The site on this target, an LprI-like N-terminal domain-containing protein (lysozyme inhibitor family) from Shimia, poses a problem of mixed chemistry. Its largely helical surface sets alanine, valine and leucine among threonine hydroxyls and charged side chains, so a binder has to cover the nonpolar parts without stranding polar groups away from water. The structures and binding effects described here are all computed, not measured, and may be mistaken.

Target sequence: MRLFAFLPALVLSTAAFAQDNFSPAETEACLAGVDRKTDKRVCVGASARACAQDSEEATCMASEIAYWDTRLTVAFALVLDRAKGKDDDAVHMSMQPRDQAGALLKAQDSWKQYRADTCAFEQTLWVTGQPDAPEVQSCHLYLTAEQVFYLEAVALIE

Starting minibinder, 66 residues: MSKKHKTPEEKEIENEIVTLAKAYAAVLREIEKSDDDDDVKELWAILHELATAINQLQDELDELQS

Predicted structure:
């Protein structure tokens, strides 16, 4: 006597969407729609605000911060790779190199320390003093987005 | 007297990050060009996978350089 058993399909859920309904689409649409005279800072946080309609505000802010942190890593990697290429080209053409990559690395290290110290200071200004307080998250978010805008502008020069 | 040179492992990770960063930027450009909501959802999923990979490689690089 054989029983046909239907094994339930094991659903392997991806953890990618377990925490909130965050999408970068609102921030990106805003950035694409602003003209050259508009301060791009007005677009920062747009996706977090949309996410907060049906998810926890602090969680949504963390997701947009993570999005901008990734954009920072991307923008820096691309500008640094091009700076290394320019330094190498100068050497191969027997030209005086400007150490563009070294200058960029030093500037970025100084900027990371500035962001950490500035947001640590802003944390002390608030009664809660928690790292996930709205004002502390906003500090990290805006400083990171501003650095992304700077690095992307550097990429356009050449 | 510390030395200022990168190991082969560090250079490999840096090169992988650059490769993925170029893909990330290309996907963002495709999202900006697309007017199909279903295509855009797929492109955002790809962007998220690229972000995850880039962030893991960046963490590895930071550990090697700490």
């Amino acid at each position: 006597m054989r029983l046909f058993a239907f094994l339930p399909a094991l659903v392997l859920s991806t953890a990618a969407f377990a925490q909130d309904n965050f999408s970068p689409a609102e921030t990106e649409a805003c950035l694409a729609g602003v003209d050259r005279k508009t301060d791009k800072r007005v677009c920062v946080g747009a996706s977090a605000r949309a996410c907060a309609q049906d998810s926890e505000e602090a969680t949504c802010m963390a997701s947009e911060i993570a999005y901008w942190d990734t954009r920072l890593t991307v923008a820096f990697a691309l500008v640094l790779d091009r700076a290394k290429g320019k330094d190498d080209d100068a050497v191969h053409m027997s030209m005086q190199p400007r150490d563009q990559a070294g200058a960029l690395l030093k500037a970025q290290d100084s900027w990371k320390q500035y962001r950490a110290d500035t947001c640590a200071f802003e944390q002390t200004l608030w009664v809660t003093g928690q790292p996930d307080a709205p004002e502390v998250q906003s500090c990290h978010l805006y400083l990171t987005a501003e650095q992304v805008f700077y690095l992307e502008a550097v990429a356009l020069i050449e | 007297m510390s030395k200022k040179h990168k190991t082969p492992e560090e250079k490999e990770i840096e090169n992988e990050i650059v490769t993925l960063a170029k893909a990330y930027a290309a996907v963002l450009r495709e999202i900006e060009k697309s007017d199909d909501d279903d295509d855009v959802k797929e492109l955002w999923a790809i962007l998220h996978e690229l972000a995850t990979a880039i962030n893991q490689l960046q963490d590895e690089l930071d550990e090697l350089q700490s």

Two binder helices face the target. On the first, E14 forms a salt bridge with target K84, while V18, A21 and Y24 lie along the target helix between T70 and D81, and L28 meets target E28. On the second, W44 covers the patch around target A25, and A51, I54, N55 and Q58 gather around target T70 and T73. Like charges sit close together in two places: binder K6 near target K84, and binder E32 near target E28.

## Mutant 1: M1Q

Binder M1, in the N-terminal loop, has no lasting contact with the target. Relative to the starting design, M1Q makes the predicted interaction stronger. The glutamine finds no steady partner either, although binder L28 now rests against target R71. Any effect is presumably indirect, since the contacts at position 1 do not explain it. M1Q is carried forward as the running best.

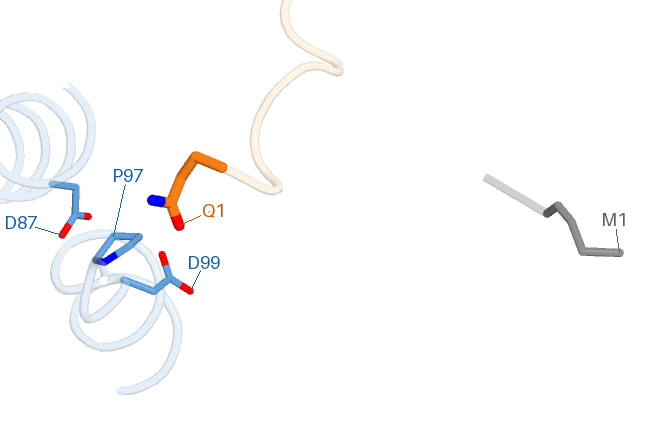
M1Q near target D87, P97 and D99, with the old binder laid onto the new pose, the old side chain in gray, the new one in orange and target residues in blue. Here and below, any dashes link polar atoms that lie close in one sampled model; the text counts only contacts that most of the models share.

## Mutant 2: K4E

K4E reverses a charge in the same loop, where the lysine has no regular target partner. The computed result for binding is parity with the running best. The glutamate also stays free of the target, which probably explains the indifference, and K4 is retained.

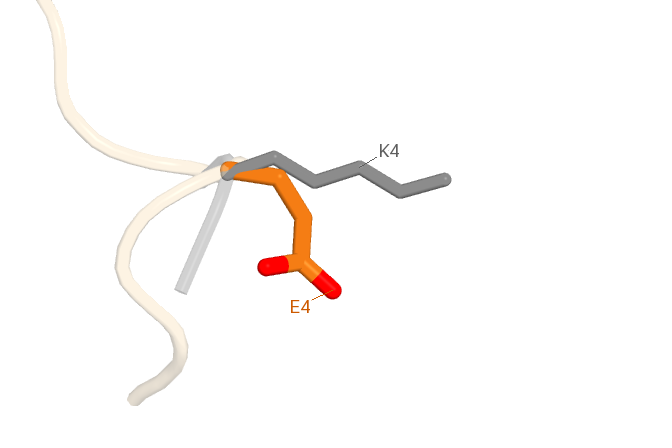
K4E, with no target residue close enough to draw.

## Mutant 3: A21Y

Binder A21, on the first helix, tucks its methyl group against target V74 and L78. Given A21Y, the mutant is expected to fall short of the running best in binding. The tyrosine lies against target A77, L78 and D81, losing V74, and the binder adopts a different pose. The ring probably cannot fit where the methyl sits, and its new contacts seem not to compensate. A21 stays.

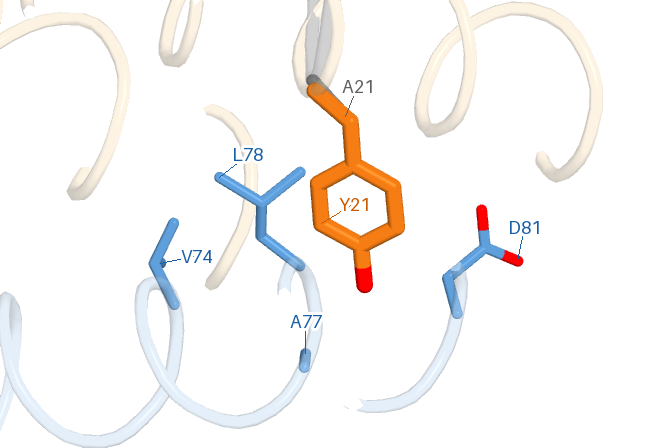
A21Y with target V74, A77, L78 and D81, the old binder superposed on the new pose.

## Mutant 4: W44L

Binder W44, on the second helix, spreads across target P24, A25 and E28. W44L is expected to raise affinity for the target. The leucine keeps only the contact with A25, so a compact aliphatic group may suit this patch better than a broad indole pressed beside a glutamate. The running best becomes M1Q+W44L.

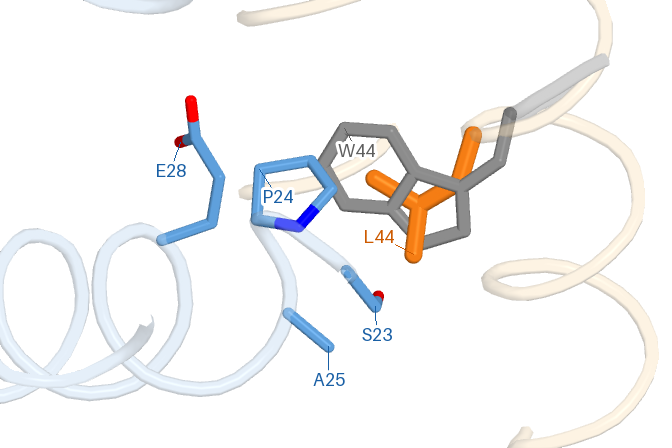
W44L with target S23, P24, A25 and E28.

## Mutant 5: E32A

In the running best, binder E32 on the first helix leans on target A32. E32A makes the modelled interaction neither stronger nor weaker. The new alanine only grazes target A32, suggesting that the glutamate's contact and charge are worth little on balance. The change is not kept.

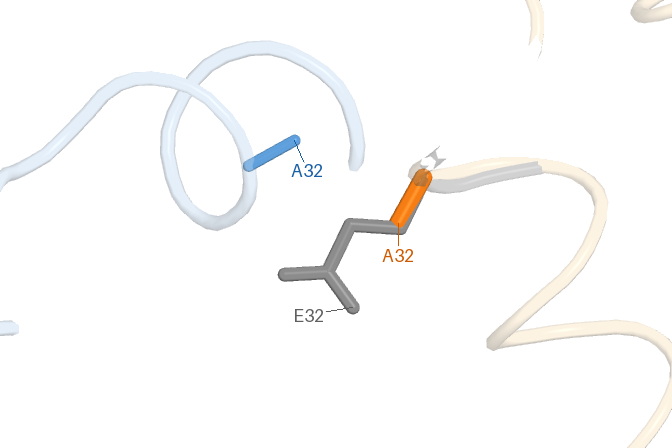
Binder change E32A beside the target's A32.

## Mutant 6: Q56A

Q56A shortens a second-helix glutamine that does not engage the target. Predicted binding comes out level with the running best. The alanine makes no steady contact either, consistent with a position outside the interface, and Q56 stays.

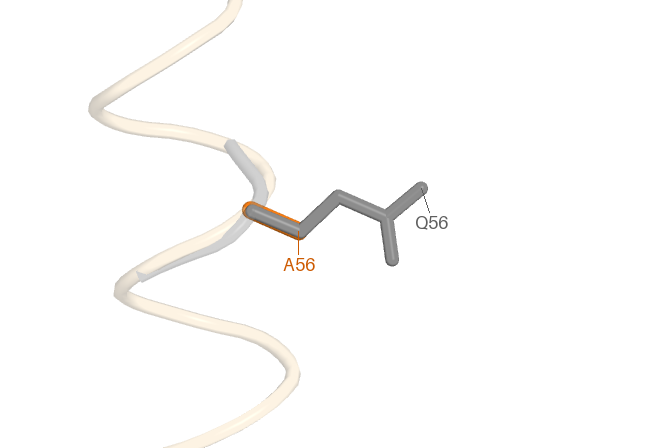
Q56A, with no target residue within drawing range.

## Mutant 7: I17Y

Binder I17, on the first helix, just brushes target A77. With I17Y, the mutant is expected to fall far short of the running best in binding. The tyrosine forms a hydrogen bond to target D81, but in a different binding pose. Accommodating the ring likely costs more than that bond returns, and the change is dropped.

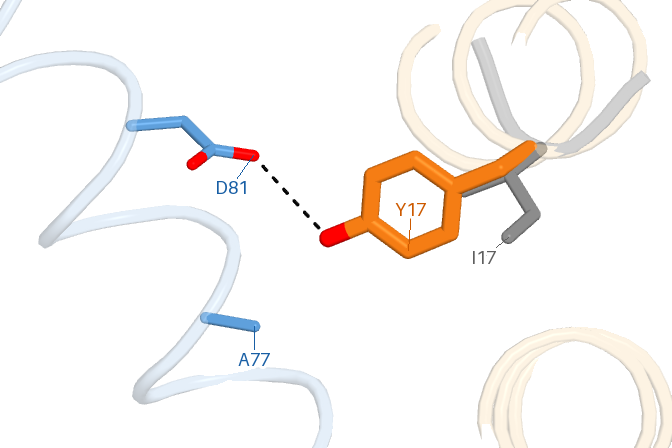
I17Y with target A77 and D81, the old binder laid onto the new pose.

## Mutant 8: L47E

Binder L47, on the second helix, has no persistent target contact. L47E is expected to leave affinity intact. The glutamate lightly touches target P24 and Y67, perhaps remaining exposed enough to keep its charge hydrated. The running best is unchanged.

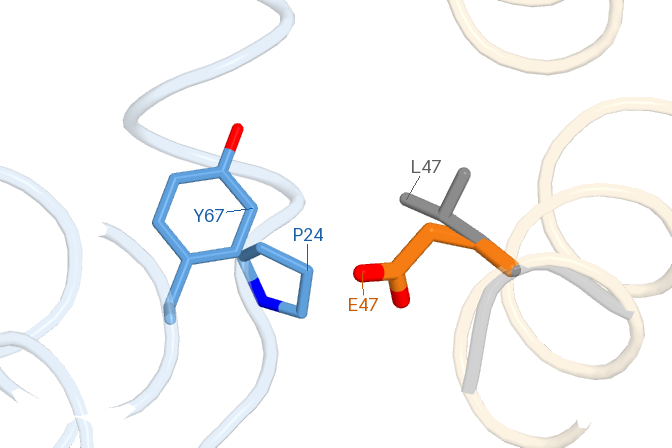
L47E with target P24 and Y67.

## Mutant 9: E63A

Binder E63 sits near the end of the second helix without a target partner. Relative to the running best, E63A neither strengthens nor weakens the predicted interaction. The alanine is equally uninvolved, so this charge seems unimportant to binding. E63 is retained.

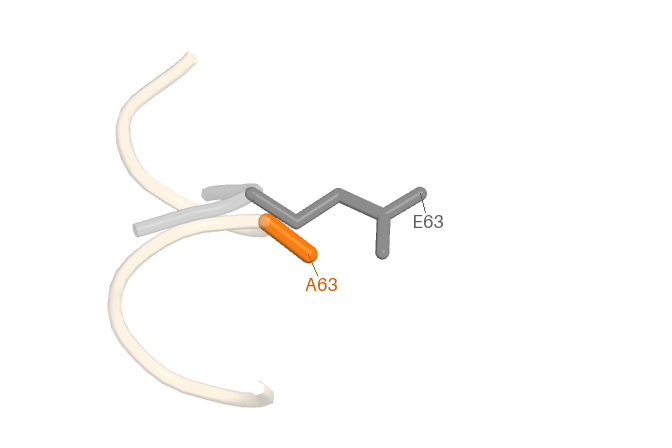
E63A, with no target residue near enough to show.

## Mutant 10: K22R

K22R changes a first-helix lysine that skims target L78 and D81. The modelled result is binding on a par with the running best. The arginine does form a salt bridge with D81, but surface ion pairs often barely repay the cost of shedding water and ordering a long side chain, as may be the case here. K22 stays.

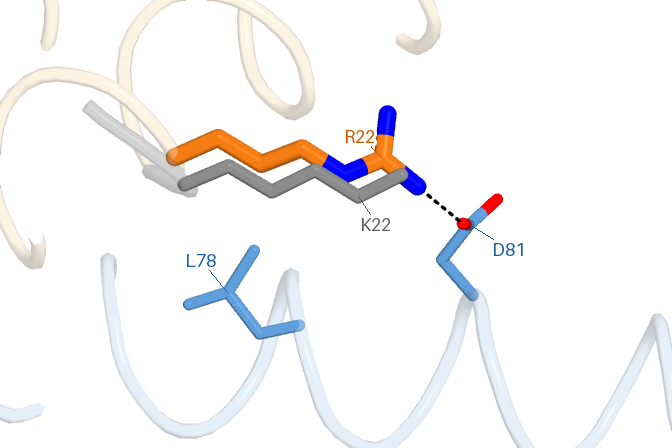
K22R with target L78 and D81.

## Mutant 11: L28I

In the running best, binder L28 makes only glancing contact with target E28, Y67 and R71. Given L28I, the mutant is expected to equal the running best in binding. The isoleucine still brushes E28 and Y67, and losing the faint contact with R71 apparently costs little. The change is not adopted.

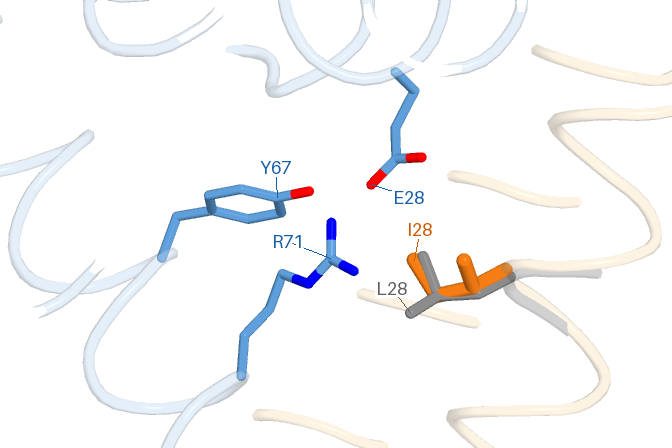
L28I with target E28, Y67 and R71.

## Mutant 12: L28F

L28F puts an aromatic ring in place of the same leucine, loosely set beside target E28, Y67 and R71. The change is expected to lower affinity sharply. The phenylalanine presses more firmly on E28 and R71, where a rigid nonpolar ring may crowd these charged groups or screen them from water. It is discarded.

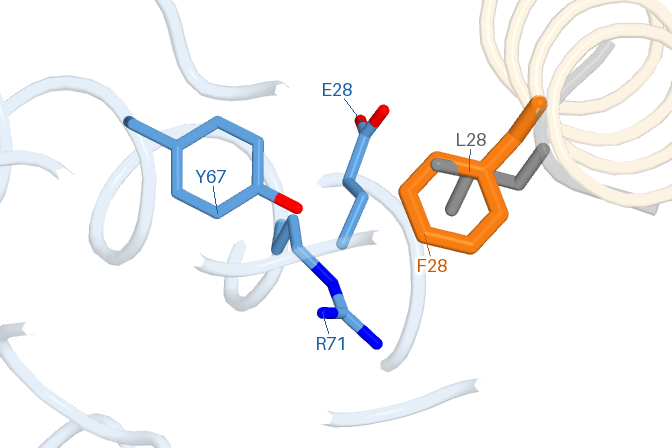
L28F with target E28, Y67 and R71.

## Mutant 13: L28N

L28N offers a small amide to target E28, Y67 and R71, which the leucine only grazes. Against the running best, the computed interaction is neither stronger nor weaker. The asparagine lightly touches E28 and R71. Taken with the isoleucine and phenylalanine, this suggests that size matters more here than hydrophobicity. L28 remains.

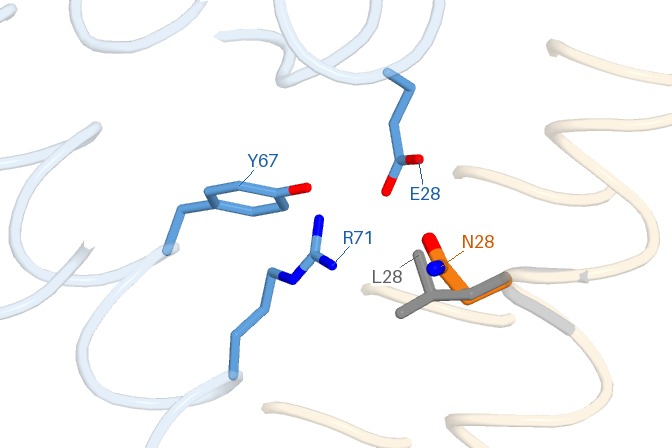
L28N with target E28, Y67 and R71.

## Mutant 14: L44I

L44I moves the branch point of the leucine that rests on target A25. For predicted binding, the result is parity with the running best. The isoleucine reaches target P24 as well as A25, but either compact aliphatic residue seems to serve, and L44 is kept.

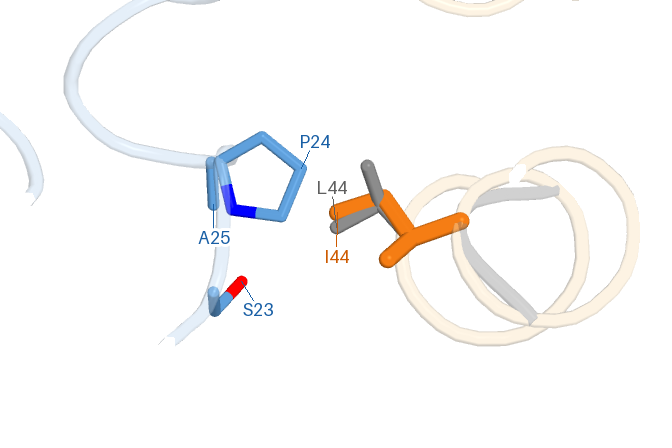
L44I with target S23, P24 and A25, the old binder superposed on the new pose.

## Mutant 15: Y24W

Binder Y24, on the first helix, lies across target T70, R71 and V74. Given Y24W, binding is expected to fall well below that of the running best. The tryptophan keeps those partners and adds target Y67, but the pose shifts and binder L44 loses its hold on target A25. The larger ring may lever the binder out of its seat. Y24 stays.

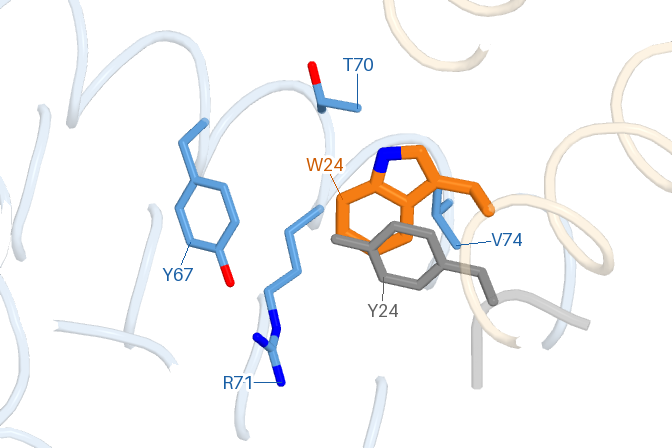
Y24W with target Y67, T70, R71 and V74.

## Mutant 16: A21L

A21L enlarges the alanine that sits against target V74 and L78. The change is expected to preserve affinity. The leucine meets target A77 and L78 in a different pose. Both larger residues tried here therefore reposition the binder, but leucine, smaller than tyrosine and wholly nonpolar, apparently finds an equivalent fit. A21 is retained.

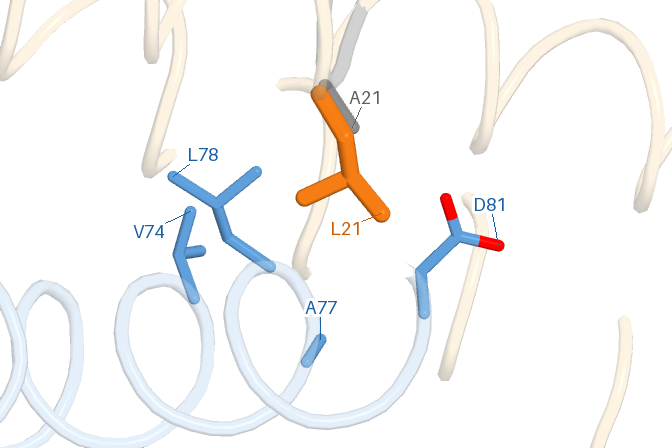
A21L with target V74, A77, L78 and D81, the old binder laid onto the new pose.

## Mutant 17: N55P

Binder N55, on the second helix, forms a hydrogen bond to target T70. Relative to the running best, N55P makes the predicted interaction far weaker. The mutant cannot be placed reliably on the target, so there are no new contacts to interpret. Proline removes the side-chain amide and lacks the backbone NH that a helix needs, and either loss could contribute. The change is dropped.

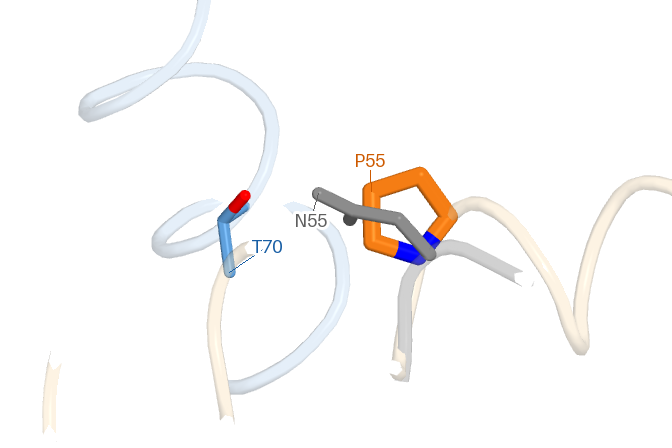
N55P with target T70, the mutant laid onto the earlier design's pose.

## Mutant 18: N55L

N55L replaces the asparagine bonded to target T70 with a nonpolar residue of similar size. The computed result is a large loss of binding relative to the running best. The leucine lies against target T70, T73 and V74 in a different pose, without the hydrogen bond. Since leucine suits helices well, the missing polar interaction is the likeliest cause shared with N55P. N55 stays.

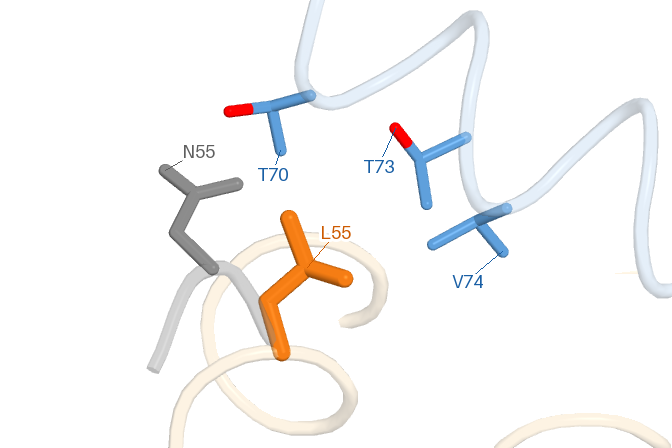
N55L with target T70, T73 and V74.

## Mutant 19: E30K

Binder E30, on the first helix, makes no sustained contact with the target. With E30K, the mutant is expected to match the running best in binding. The lysine finds no partner either, so the target probably feels little of the charge reversal. The change is not carried forward.

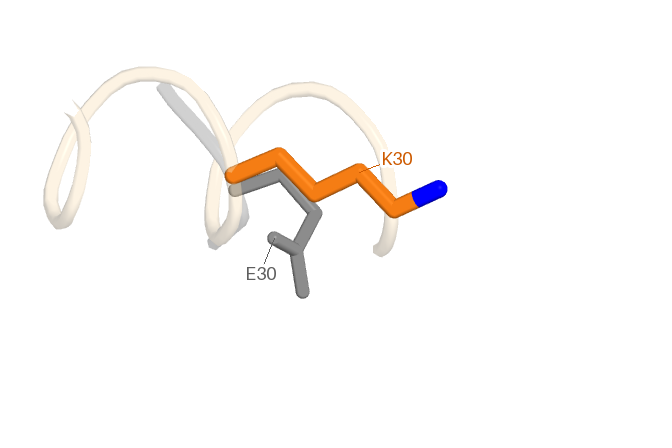
E30K, with no target residue close enough to draw.

## What the predictions favor

The best design overall is M1Q+W44L, which has a confidently modelled interface and is predicted to bind far better than the starting design.

Final sequence: QSKKHKTPEEKEIENEIVTLAKAYAAVLREIEKSDDDDDVKELLAILHELATAINQLQDELDELQS

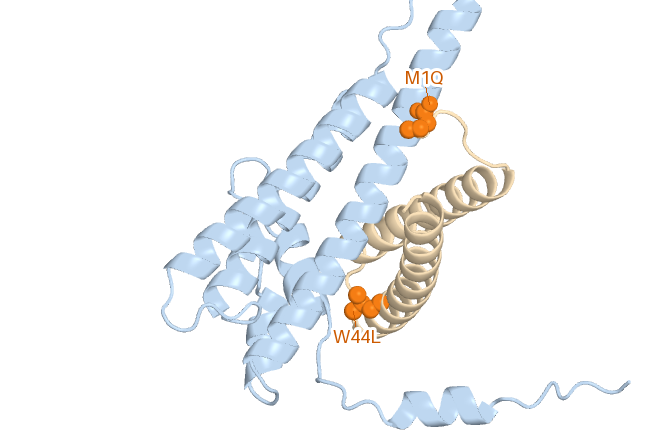
The final complex, with the target in pale blue, the binder in pale orange and the side chains changed by M1Q+W44L as orange spheres.

The predictions favor a binder seated closely along the target helix from T70 to K84. On the first binder helix, that means tyrosine at 24 across target T70, R71 and V74, and alanine at 21 against target V74 and L78, with leucine tolerated in another pose. On the second, it means a hydrogen-bonding asparagine at 55 for target T70, and leucine or isoleucine in preference to tryptophan at 44, over target A25. Binder E14, V18, A51, I54 and Q58 supply a salt bridge and further packing, although no mutant tests them. Glutamine at binder position 1 is favored for reasons the contacts leave unclear.

Changing charges away from the interface, or adding a salt bridge to target D81, brings no predicted gain. The changes to avoid in the binder are aromatic rings at 17, 21 and 28, a larger ring at 24, and proline or leucine at 55. In these models, the target prefers side chains that fit the available space and preserve the hydrogen bond to its T70 over those that simply touch more of its surface.